The target is an SRPBCC family protein from Actinomycetes.

Target sequence: MTRVRGSIDIERPVEEVFDTLADQRLEVRYNEEMTSSVKLTEGPIGVGTRFHATLRGRRPLGVDIEFTRVQRPHLLASRSVTAGTVADGALALTSVPGGTRLSWDWQVRLPRFDRLAGPLVWLLGSRQERRIWTGLKRYLEGGAR

Starting minibinder sequence: MTEAERDEARGRRLAEWFVREVREHGSRGVRFPAFVQIVAEEGDVTPEAFRAFVRRVKAYVLQ

Folding the sequences together gives this model.
């Protein structure tokens, strides 16, 4: 199991950042790898809310996502499963001067070769996470407007 | 060819395919979802072949 962590500052209020993250369907707007996201559960966003998303590729790659803790506006924990790979952890938000600090902290387990893959999971996973959250920053800041 | 040599060759082929897939999808480099898909779907991969794959992808990413 490999841990992937990082942070980024977004120049928007913490509630806005949280509410964007909590509606996981919006990720298609800022994650270039995601082509669709559908909410599977009815009712308001909360613990147990589930989504099915699709990632770009030669063959579409499905992602099942479930929220495991929801503490607006500071904590959104989830578990995702992508072709047997599990990512479990949280997004944490704190107010800072000028905006919000978004931190991610994931534990990633592969269905095969998990013990051998750590350096590559860390390297590729860290790049992917920073790309996604930089995209969120740009989306929310709207070209600094 | 020994079993170890076949595994090394298989790992090298997977790494080369992966690197070319990254190039096809632009300058953003090696994609994590593609890596996840390889781990899940490539049937004839032994641990030794996977080690070879990891070595070559790391070398590509870090050059």
């Amino acid at each position: 199991m490999t841990r992937v962590r990082g942070s980024i500052d977004i120049e928007r209020p913490v509630e806005e950042v949280f509410d964007t993250l909590a509606d996981q369907r919006l990720e298609v707007r800022y994650n270039e790898e995601m082509t669709s996201s559908v909410k599977l559960t009815e009712g308001p966003i909360g613990v147990g809310t589930r989504f099915h998303a699709t990632l770009r590729g030669r063959r579409p790659l499905g992602v099942d996502i479930e929220f495991t803790r929801v503490q607006r506006p500071h904590l959104l924990a989830s578990r995702s499963v992508t072709a047997g790979t599990v990512a479990d952890g949280a997004l944490a938000l704190t107010s800072v001067p000028g905006g919000t600090r978004l931190s991610w902290d994931w534990q990633v387990r592969l269905p095969r070769f998990d013990r051998l893959a750590g350096p590559l999971v860390w390297l590729l996973g860290s790049r992917q996470e920073r790309r996604i959250w930089t995209g969120l920053k740009r989306y929310l800041e709207g070209g600094a407007r | 060819m020994t079993e170890a040599e076949r595994d090394e060759a298989r790992g090298r082929r997977l790494a080369e395919w992966f690197v070319r897939e990254v190039r096809e999808h632009g300058s953003r480099g090696v994609r994590f979802p593609a890596f996840v898909q390889i781990v899940a779907e490539e049937g004839d991969v032994t641990p030794e072949a996977f080690r070879a794959f990891v070595r070559r992808v790391k070398a590509y990413v870090l050059q």

All structures and binding outcomes described here are computed predictions, and none has been measured.

Leucine in place of Lys58, in binder helix 3, is predicted to leave binding about as strong as in the starting design. The lysine lies against target Pro119, and leucine also reaches Leu120, but binder Ala40 loses its contact with target Ala83. The starting design remains the parent sequence, the best so far and the basis for the next variant.

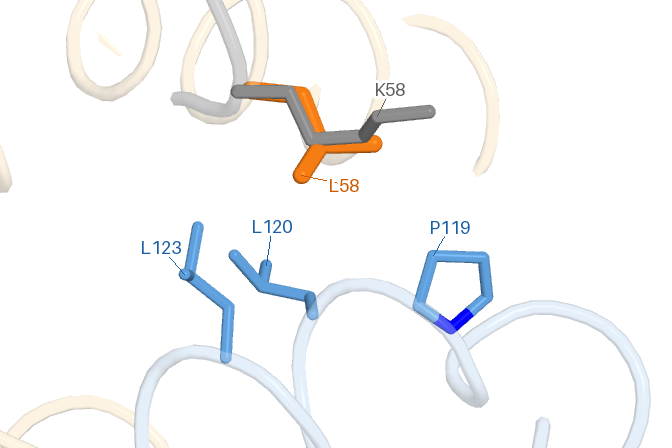
Leucine (orange) in place of binder Lys58 (gray), with target Pro119, Leu120 and Leu123 (blue). These views use one predicted model apiece and draw its polar contacts as dashes; only those that persist from model to model count as bonds in the text.

Alanine in place of Arg31 in helix 2, with aspartate in place of Pro47 and isoleucine in place of Phe50 in helix 3, gives a worse predicted binder. Ala31 cannot keep the salt bridge to target Glu33, and Ile50 no longer reaches target Ala117. Asp47 leaves target Phe113 for Leu116 and a salt bridge to Arg112, apparently too little compensation. The edits are dropped.

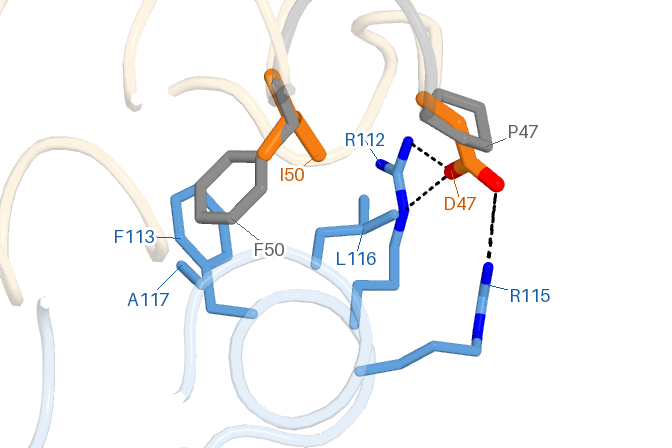
Isoleucine in place of Phe50 and aspartate in place of Pro47, with target Arg112, Phe113, Leu116 and Ala117.

With threonine in place of Glu21 in helix 1, and glutamate in place of Arg28 and proline in place of Val39 in helix 2, the modelled complex seems more loosely bound. Binder positions 21 and 28 lose salt bridges to target Arg58 and Glu32, although binder Glu24 takes over the former. Pro39 keeps the backbone hydrogen bond to target Arg112 but packs only against Leu110, and may strain its helix. None of these edits is kept.

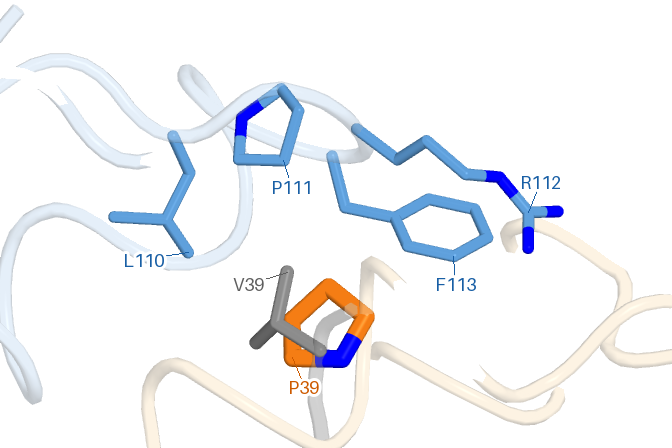
Proline in place of Val39, with target Leu110, Pro111 and Arg112.

When helix 3 carries tyrosine in place of both Pro47 and Phe50, and isoleucine in place of Val61, the binder is expected to fall far short of the parent sequence. Tyr50 adds hydrogen bonds to the target backbone at Leu116 and Ala117, but binder positions 47, 54 and 61 lose target Phe113, Leu120 and Leu123, respectively. The lost nonpolar contacts may outweigh the new bonds, and the variant is discarded.

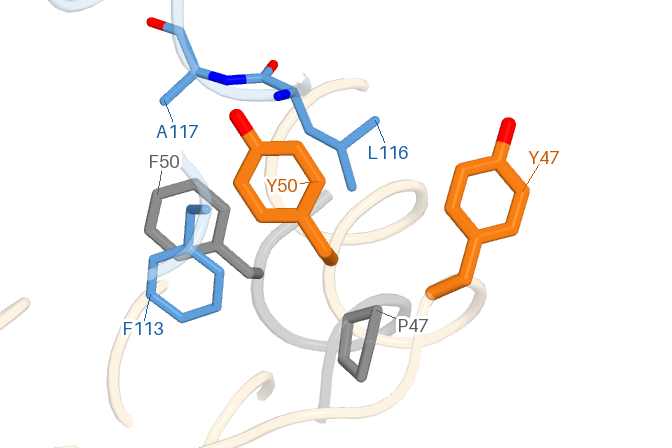
Tyrosine in place of both Phe50 and Pro47, with target Phe113, Leu116 and Ala117.

Methionine in place of Val54, in helix 3, is predicted to make the binder more potent than the parent sequence. Valine touches only target Leu120, whereas the longer, flexible methionine also covers Leu116 and Ala117. Helix 1 may contribute too: binder Phe18 meets target Leu124, binder His25 meets target Gly57, and binder Glu21 hydrogen-bonds to the backbone of target Arg58. This variant becomes the parent sequence.

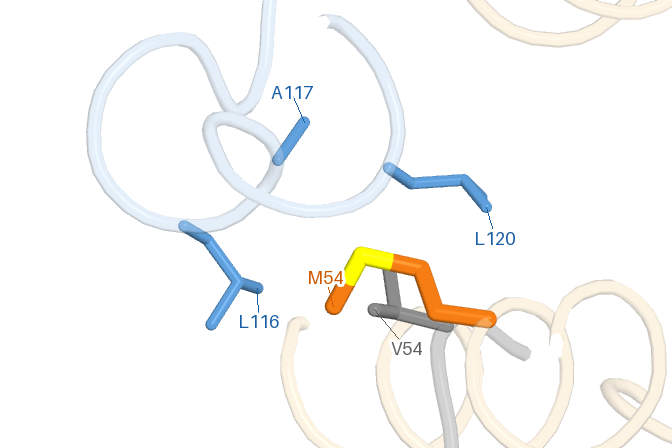
Methionine in place of Val54, with target Leu116, Ala117 and Leu120.

Arginine in place of Glu21, alanine in place of Gly29 in helix 2 and tryptophan in place of loop residue Glu42 yield a far worse predicted binder. The glutamates had formed salt bridges with target Arg58 and Arg59, and both are lost, while Ala29 makes no lasting contact. Removing negative charge beside this basic loop is a plausible cause, though no edit is isolated. The parent sequence stands.

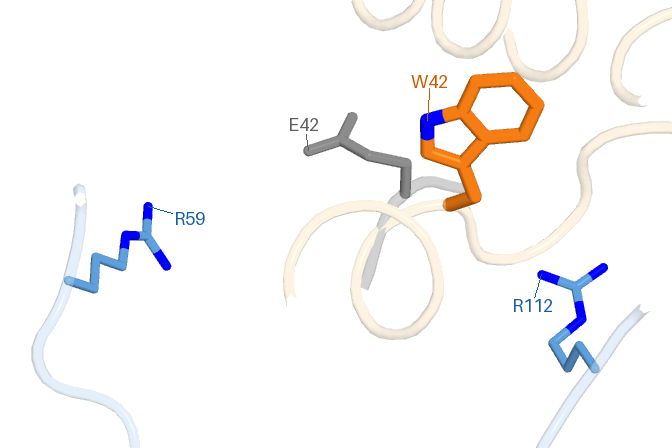
Tryptophan in place of Glu42, with target Arg59 and Arg112.

With leucine in place of Lys58, now alongside Met54, the modelled complex seems far more loosely bound. Leucine settles against target Leu120, which lysine only grazes, while binder Glu21 and Val61 lose hydrogen bonds to target Arg58 and Arg127. These contacts hardly explain so large a drop. The same edit was neutral earlier, so its effect appears to depend on the surrounding sequence, and it is not kept here.

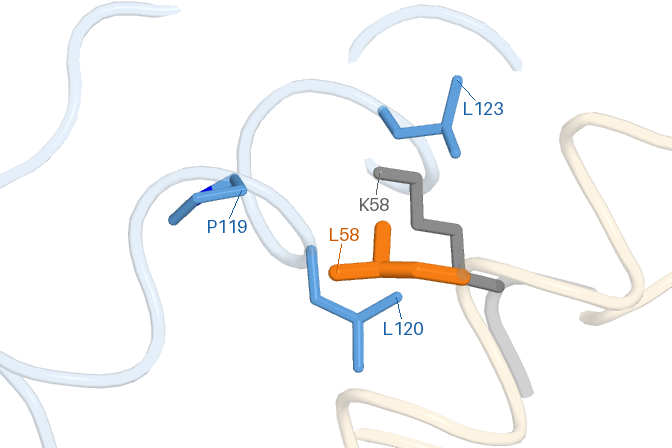
Leucine in place of Lys58, with target Pro119, Leu120 and Leu123.

Carrying arginine in place of Trp17 in helix 1, aspartate in place of Glu41 in helix 2 and valine in place of Met54, the binder is expected to outbind the parent sequence. Arg17 gives up tryptophan's contact with target Arg59, while Asp41 keeps the salt bridge to it. Val54 again touches only target Leu120, and binder Pro47 regains target Phe113. The contacts do not readily explain the gain. All three edits are carried forward, undoing the earlier methionine.

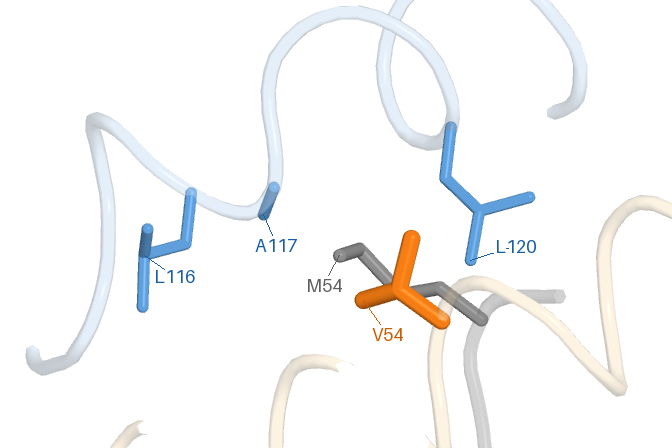
Valine in place of Met54, with target Leu116, Ala117 and Leu120.

Alanine in place of Phe18, in helix 1, is predicted to make the binder less potent than the parent sequence. The ring rests on target Leu124, beyond the reach of a methyl group, and binder Val61 loses that leucine too. A large nonpolar side chain seems useful here, and Phe18 stays.

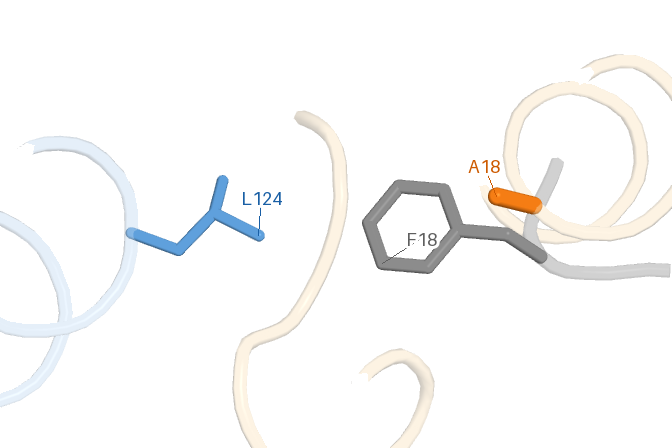
Alanine in place of Phe18, with target Leu124.

Histidine in place of Phe35, in helix 2, produces a far worse predicted binder. Phenylalanine sits among target Leu110, Leu120 and Leu124, whereas histidine meets target Leu61 and the binder shifts its position. The smaller, more polar ring probably suits this leucine cluster poorly, and the edit is dropped.

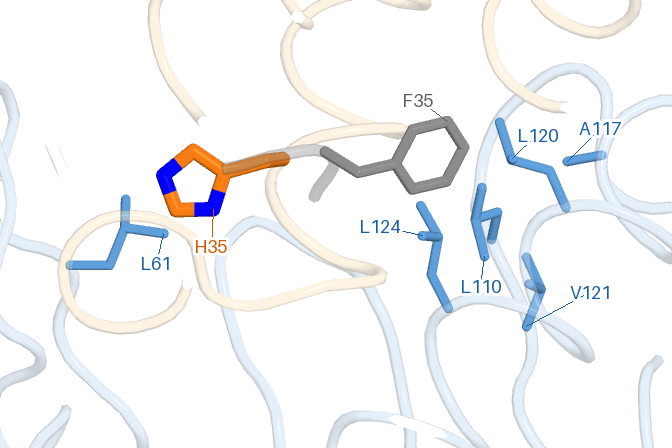
Histidine in place of Phe35, with target Leu61, Leu110, Leu120 and Leu124.

With valine in place of Glu24, in helix 1, the modelled complex seems about as tightly bound as before. The salt bridge to target Arg58 disappears with nothing replacing it, suggesting that this particular charge pair contributes little. The parent sequence is unchanged.

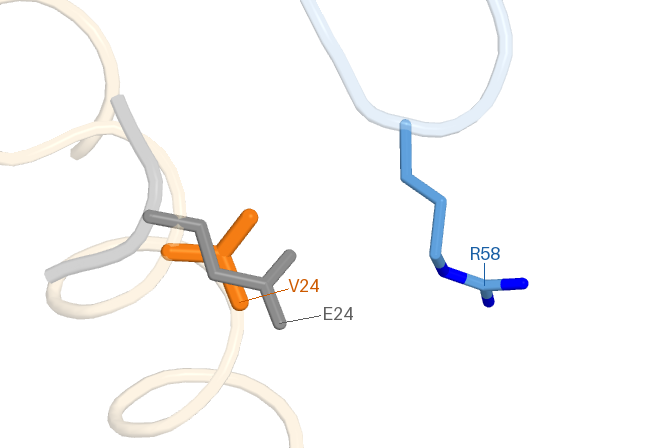
Valine in place of Glu24, with target Arg58.

A variant with tryptophan in place of His25 in helix 1, glutamate in place of Val36 in helix 2 and phenylalanine in place of Lys58 is expected to underperform the parent sequence by a wide margin. Trp25 loses the hydrogen bond to the backbone of target Arg58. Glu36 still lies against target Thr82 and Thr85, possibly burying an unpaired charge. Phe58 covers target Pro119, Leu120 and Leu123, but binder Val61 and Leu62 lose contacts nearby. The edits are discarded.

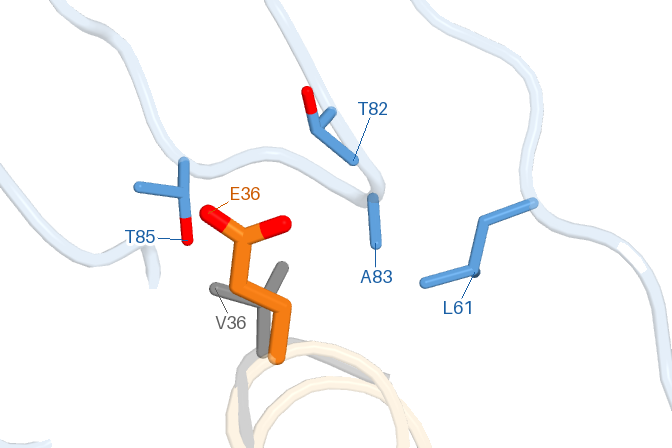
Glutamate in place of Val36, with target Thr82, Ala83 and Thr85.

Tyrosine in place of Arg31, with isoleucine in place of both Phe35 and Pro47, is predicted to weaken binding relative to the parent sequence. Tyr31 loses the salt bridge to target Glu33 and a hydrogen bond to the backbone of target Arg56. Ile35 holds target Leu120 and Leu124 but not Leu110, and Ile47 only brushes target Phe113 and Leu116. Any of these losses could matter, and the variant is set aside.

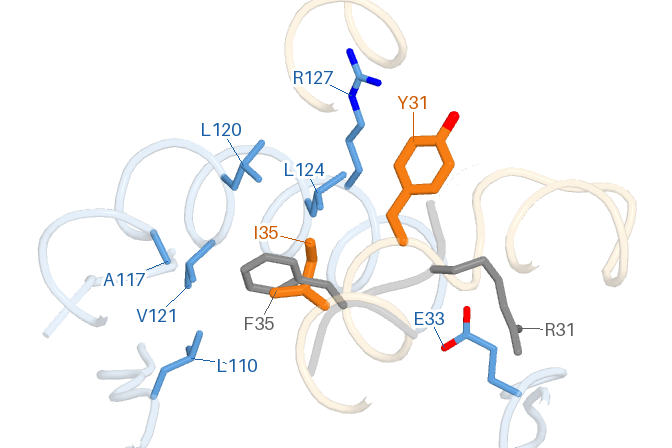
Isoleucine in place of Phe35 and tyrosine in place of Arg31, with target Glu33, Leu110, Leu120 and Leu124.

Tyrosine in place of Phe35, glutamate in place of Asp41 and tryptophan in place of Phe50 make a far worse predicted binder. Positions 35 and 41 lose all stable contact with the target, and Trp50 misses target Ala117. Because Glu41 paired with target Arg59 in earlier designs, the aromatic edits are likelier causes, particularly a hydroxyl brought to the leucine cluster. None is retained.

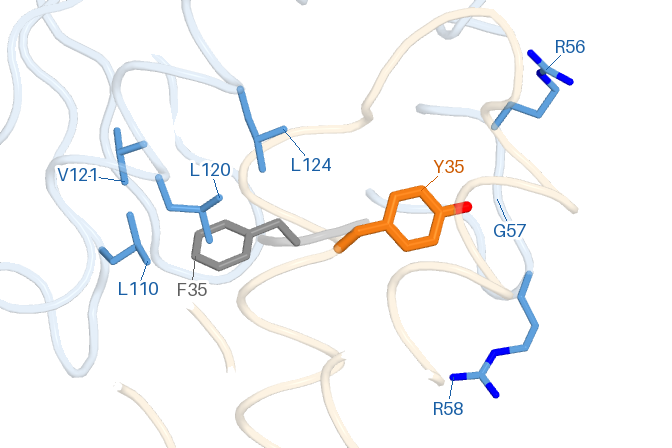
Tyrosine in place of Phe35, with target Arg58, Leu110, Leu120 and Leu124.

With asparagine in place of Pro47, the computed complex seems about as tightly bound as that of the parent sequence. The contact moves from target Phe113 to Leu116, and binder Glu21 gains a salt bridge to target Arg58. Proline thus appears dispensable at this end of helix 3, though without a gain the edit is not adopted.

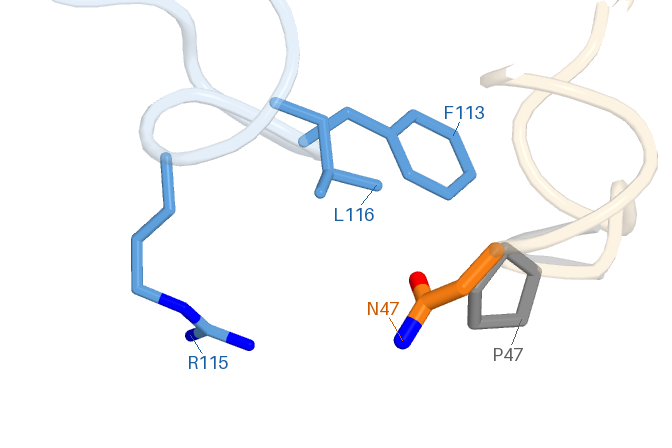
Asparagine in place of Pro47, with target Phe113, Arg115 and Leu116.

Given leucine in place of Phe32, in helix 2, the binder is expected to track the parent sequence closely. Leucine keeps target Leu124 and Gln128 while giving up Val121 and Gly125, so a smaller nonpolar side chain may be sufficient here. The parent sequence keeps its phenylalanine.

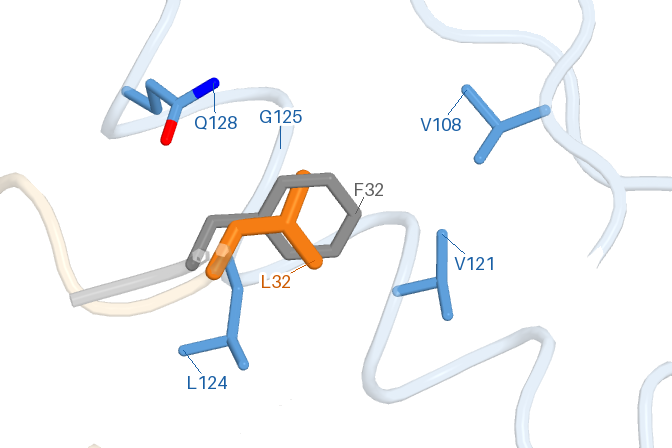
Leucine in place of Phe32, with target Val121, Leu124, Gly125 and Gln128.

Proline in place of Arg28 and valine in place of Ala34, both in helix 2, together with leucine in place of Lys58, are predicted to make the binder more potent than the parent sequence. Arg28 has no stable contact by this stage, Pro28 only grazes target Arg131, and position 34 stays off the interface. Leu58 rests against target Pro119 and Leu120, and binder Arg31 reaches target Leu124, albeit near the like charge of target Arg127. Leu58 alone never helped, so the gain may depend on the helix 2 edits. All three are carried forward.

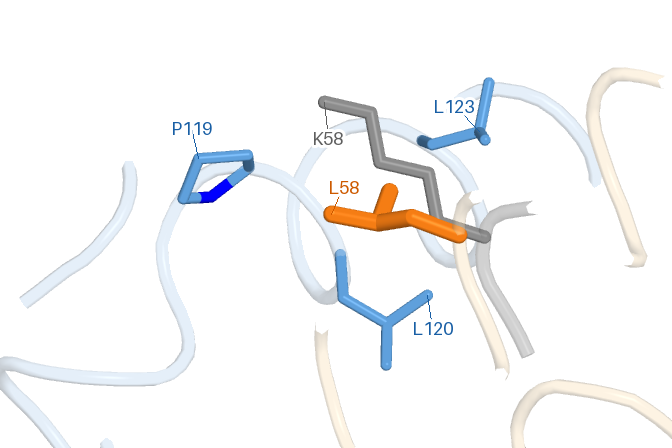
Leucine in place of Lys58, with target Pro119, Leu120 and Leu123.

Serine in place of Gly29 brings essentially no change in predicted binding. Glycine only skims target Glu33 and Arg131, whereas serine contacts both and makes a backbone hydrogen bond to the arginine. Binder Gly43 also gains one to target Arg112. These polar contacts may merely replace interactions with water, and the edit is not kept.

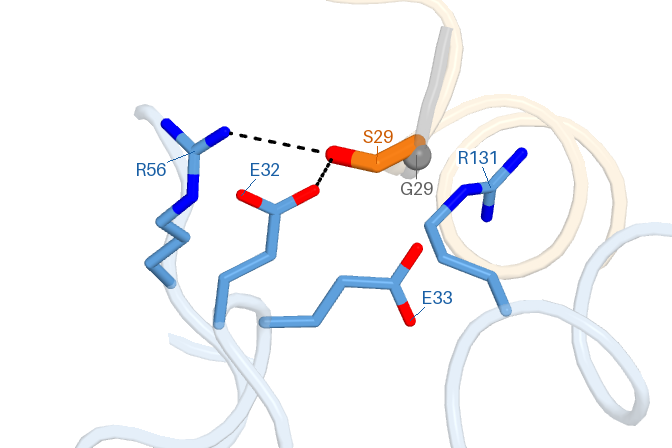
Serine in place of Gly29, with target Glu33 and Arg131.

The best design overall differs from the start by Arg17, Pro28, Val34, Asp41 and Leu58. It is predicted to bind far better than the starting design, with a confidently modelled interface.

Final sequence: MTEAERDEARGRRLAERFVREVREHGSPGVRFPVFVQIVADEGDVTPEAFRAFVRRVLAYVLQ

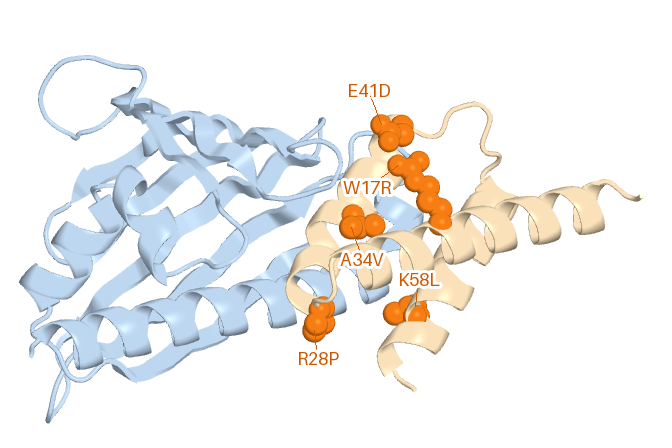
The whole final complex, with the target pale blue, the binder pale orange and side chains that differ from the start as orange spheres.

The predictions favor a binder that covers the target's nonpolar surface from Leu110 to Leu124. Phenylalanine is preferred at binder position 35, within the leucine cluster, and outperforms alanine at position 18, while position 32 accepts phenylalanine or leucine. Binder Val36 and Val39 extend the helix 2 contact, and Phe50, Val54, Val57, Leu58, Val61 and Leu62 line the target from Phe113 to Leu124. The best side chains at binder positions 54 and 58 appear to depend on context. At the edge, the favored designs keep an acidic residue 41 facing target Arg59 and binder His25 against target Gly57 and Arg58, whereas binder positions 24, 29 and 47 tolerate valine, serine and asparagine, respectively.

The predictions disfavor histidine at binder position 35, alanine at 18, and Leu58 in the Met54 background. On the weaker evidence of combined edits, they also argue against tyrosine or isoleucine at 35, a charge at 36, proline at 39, replacing Arg31 or Phe50, and removing Glu21 and Glu42 together.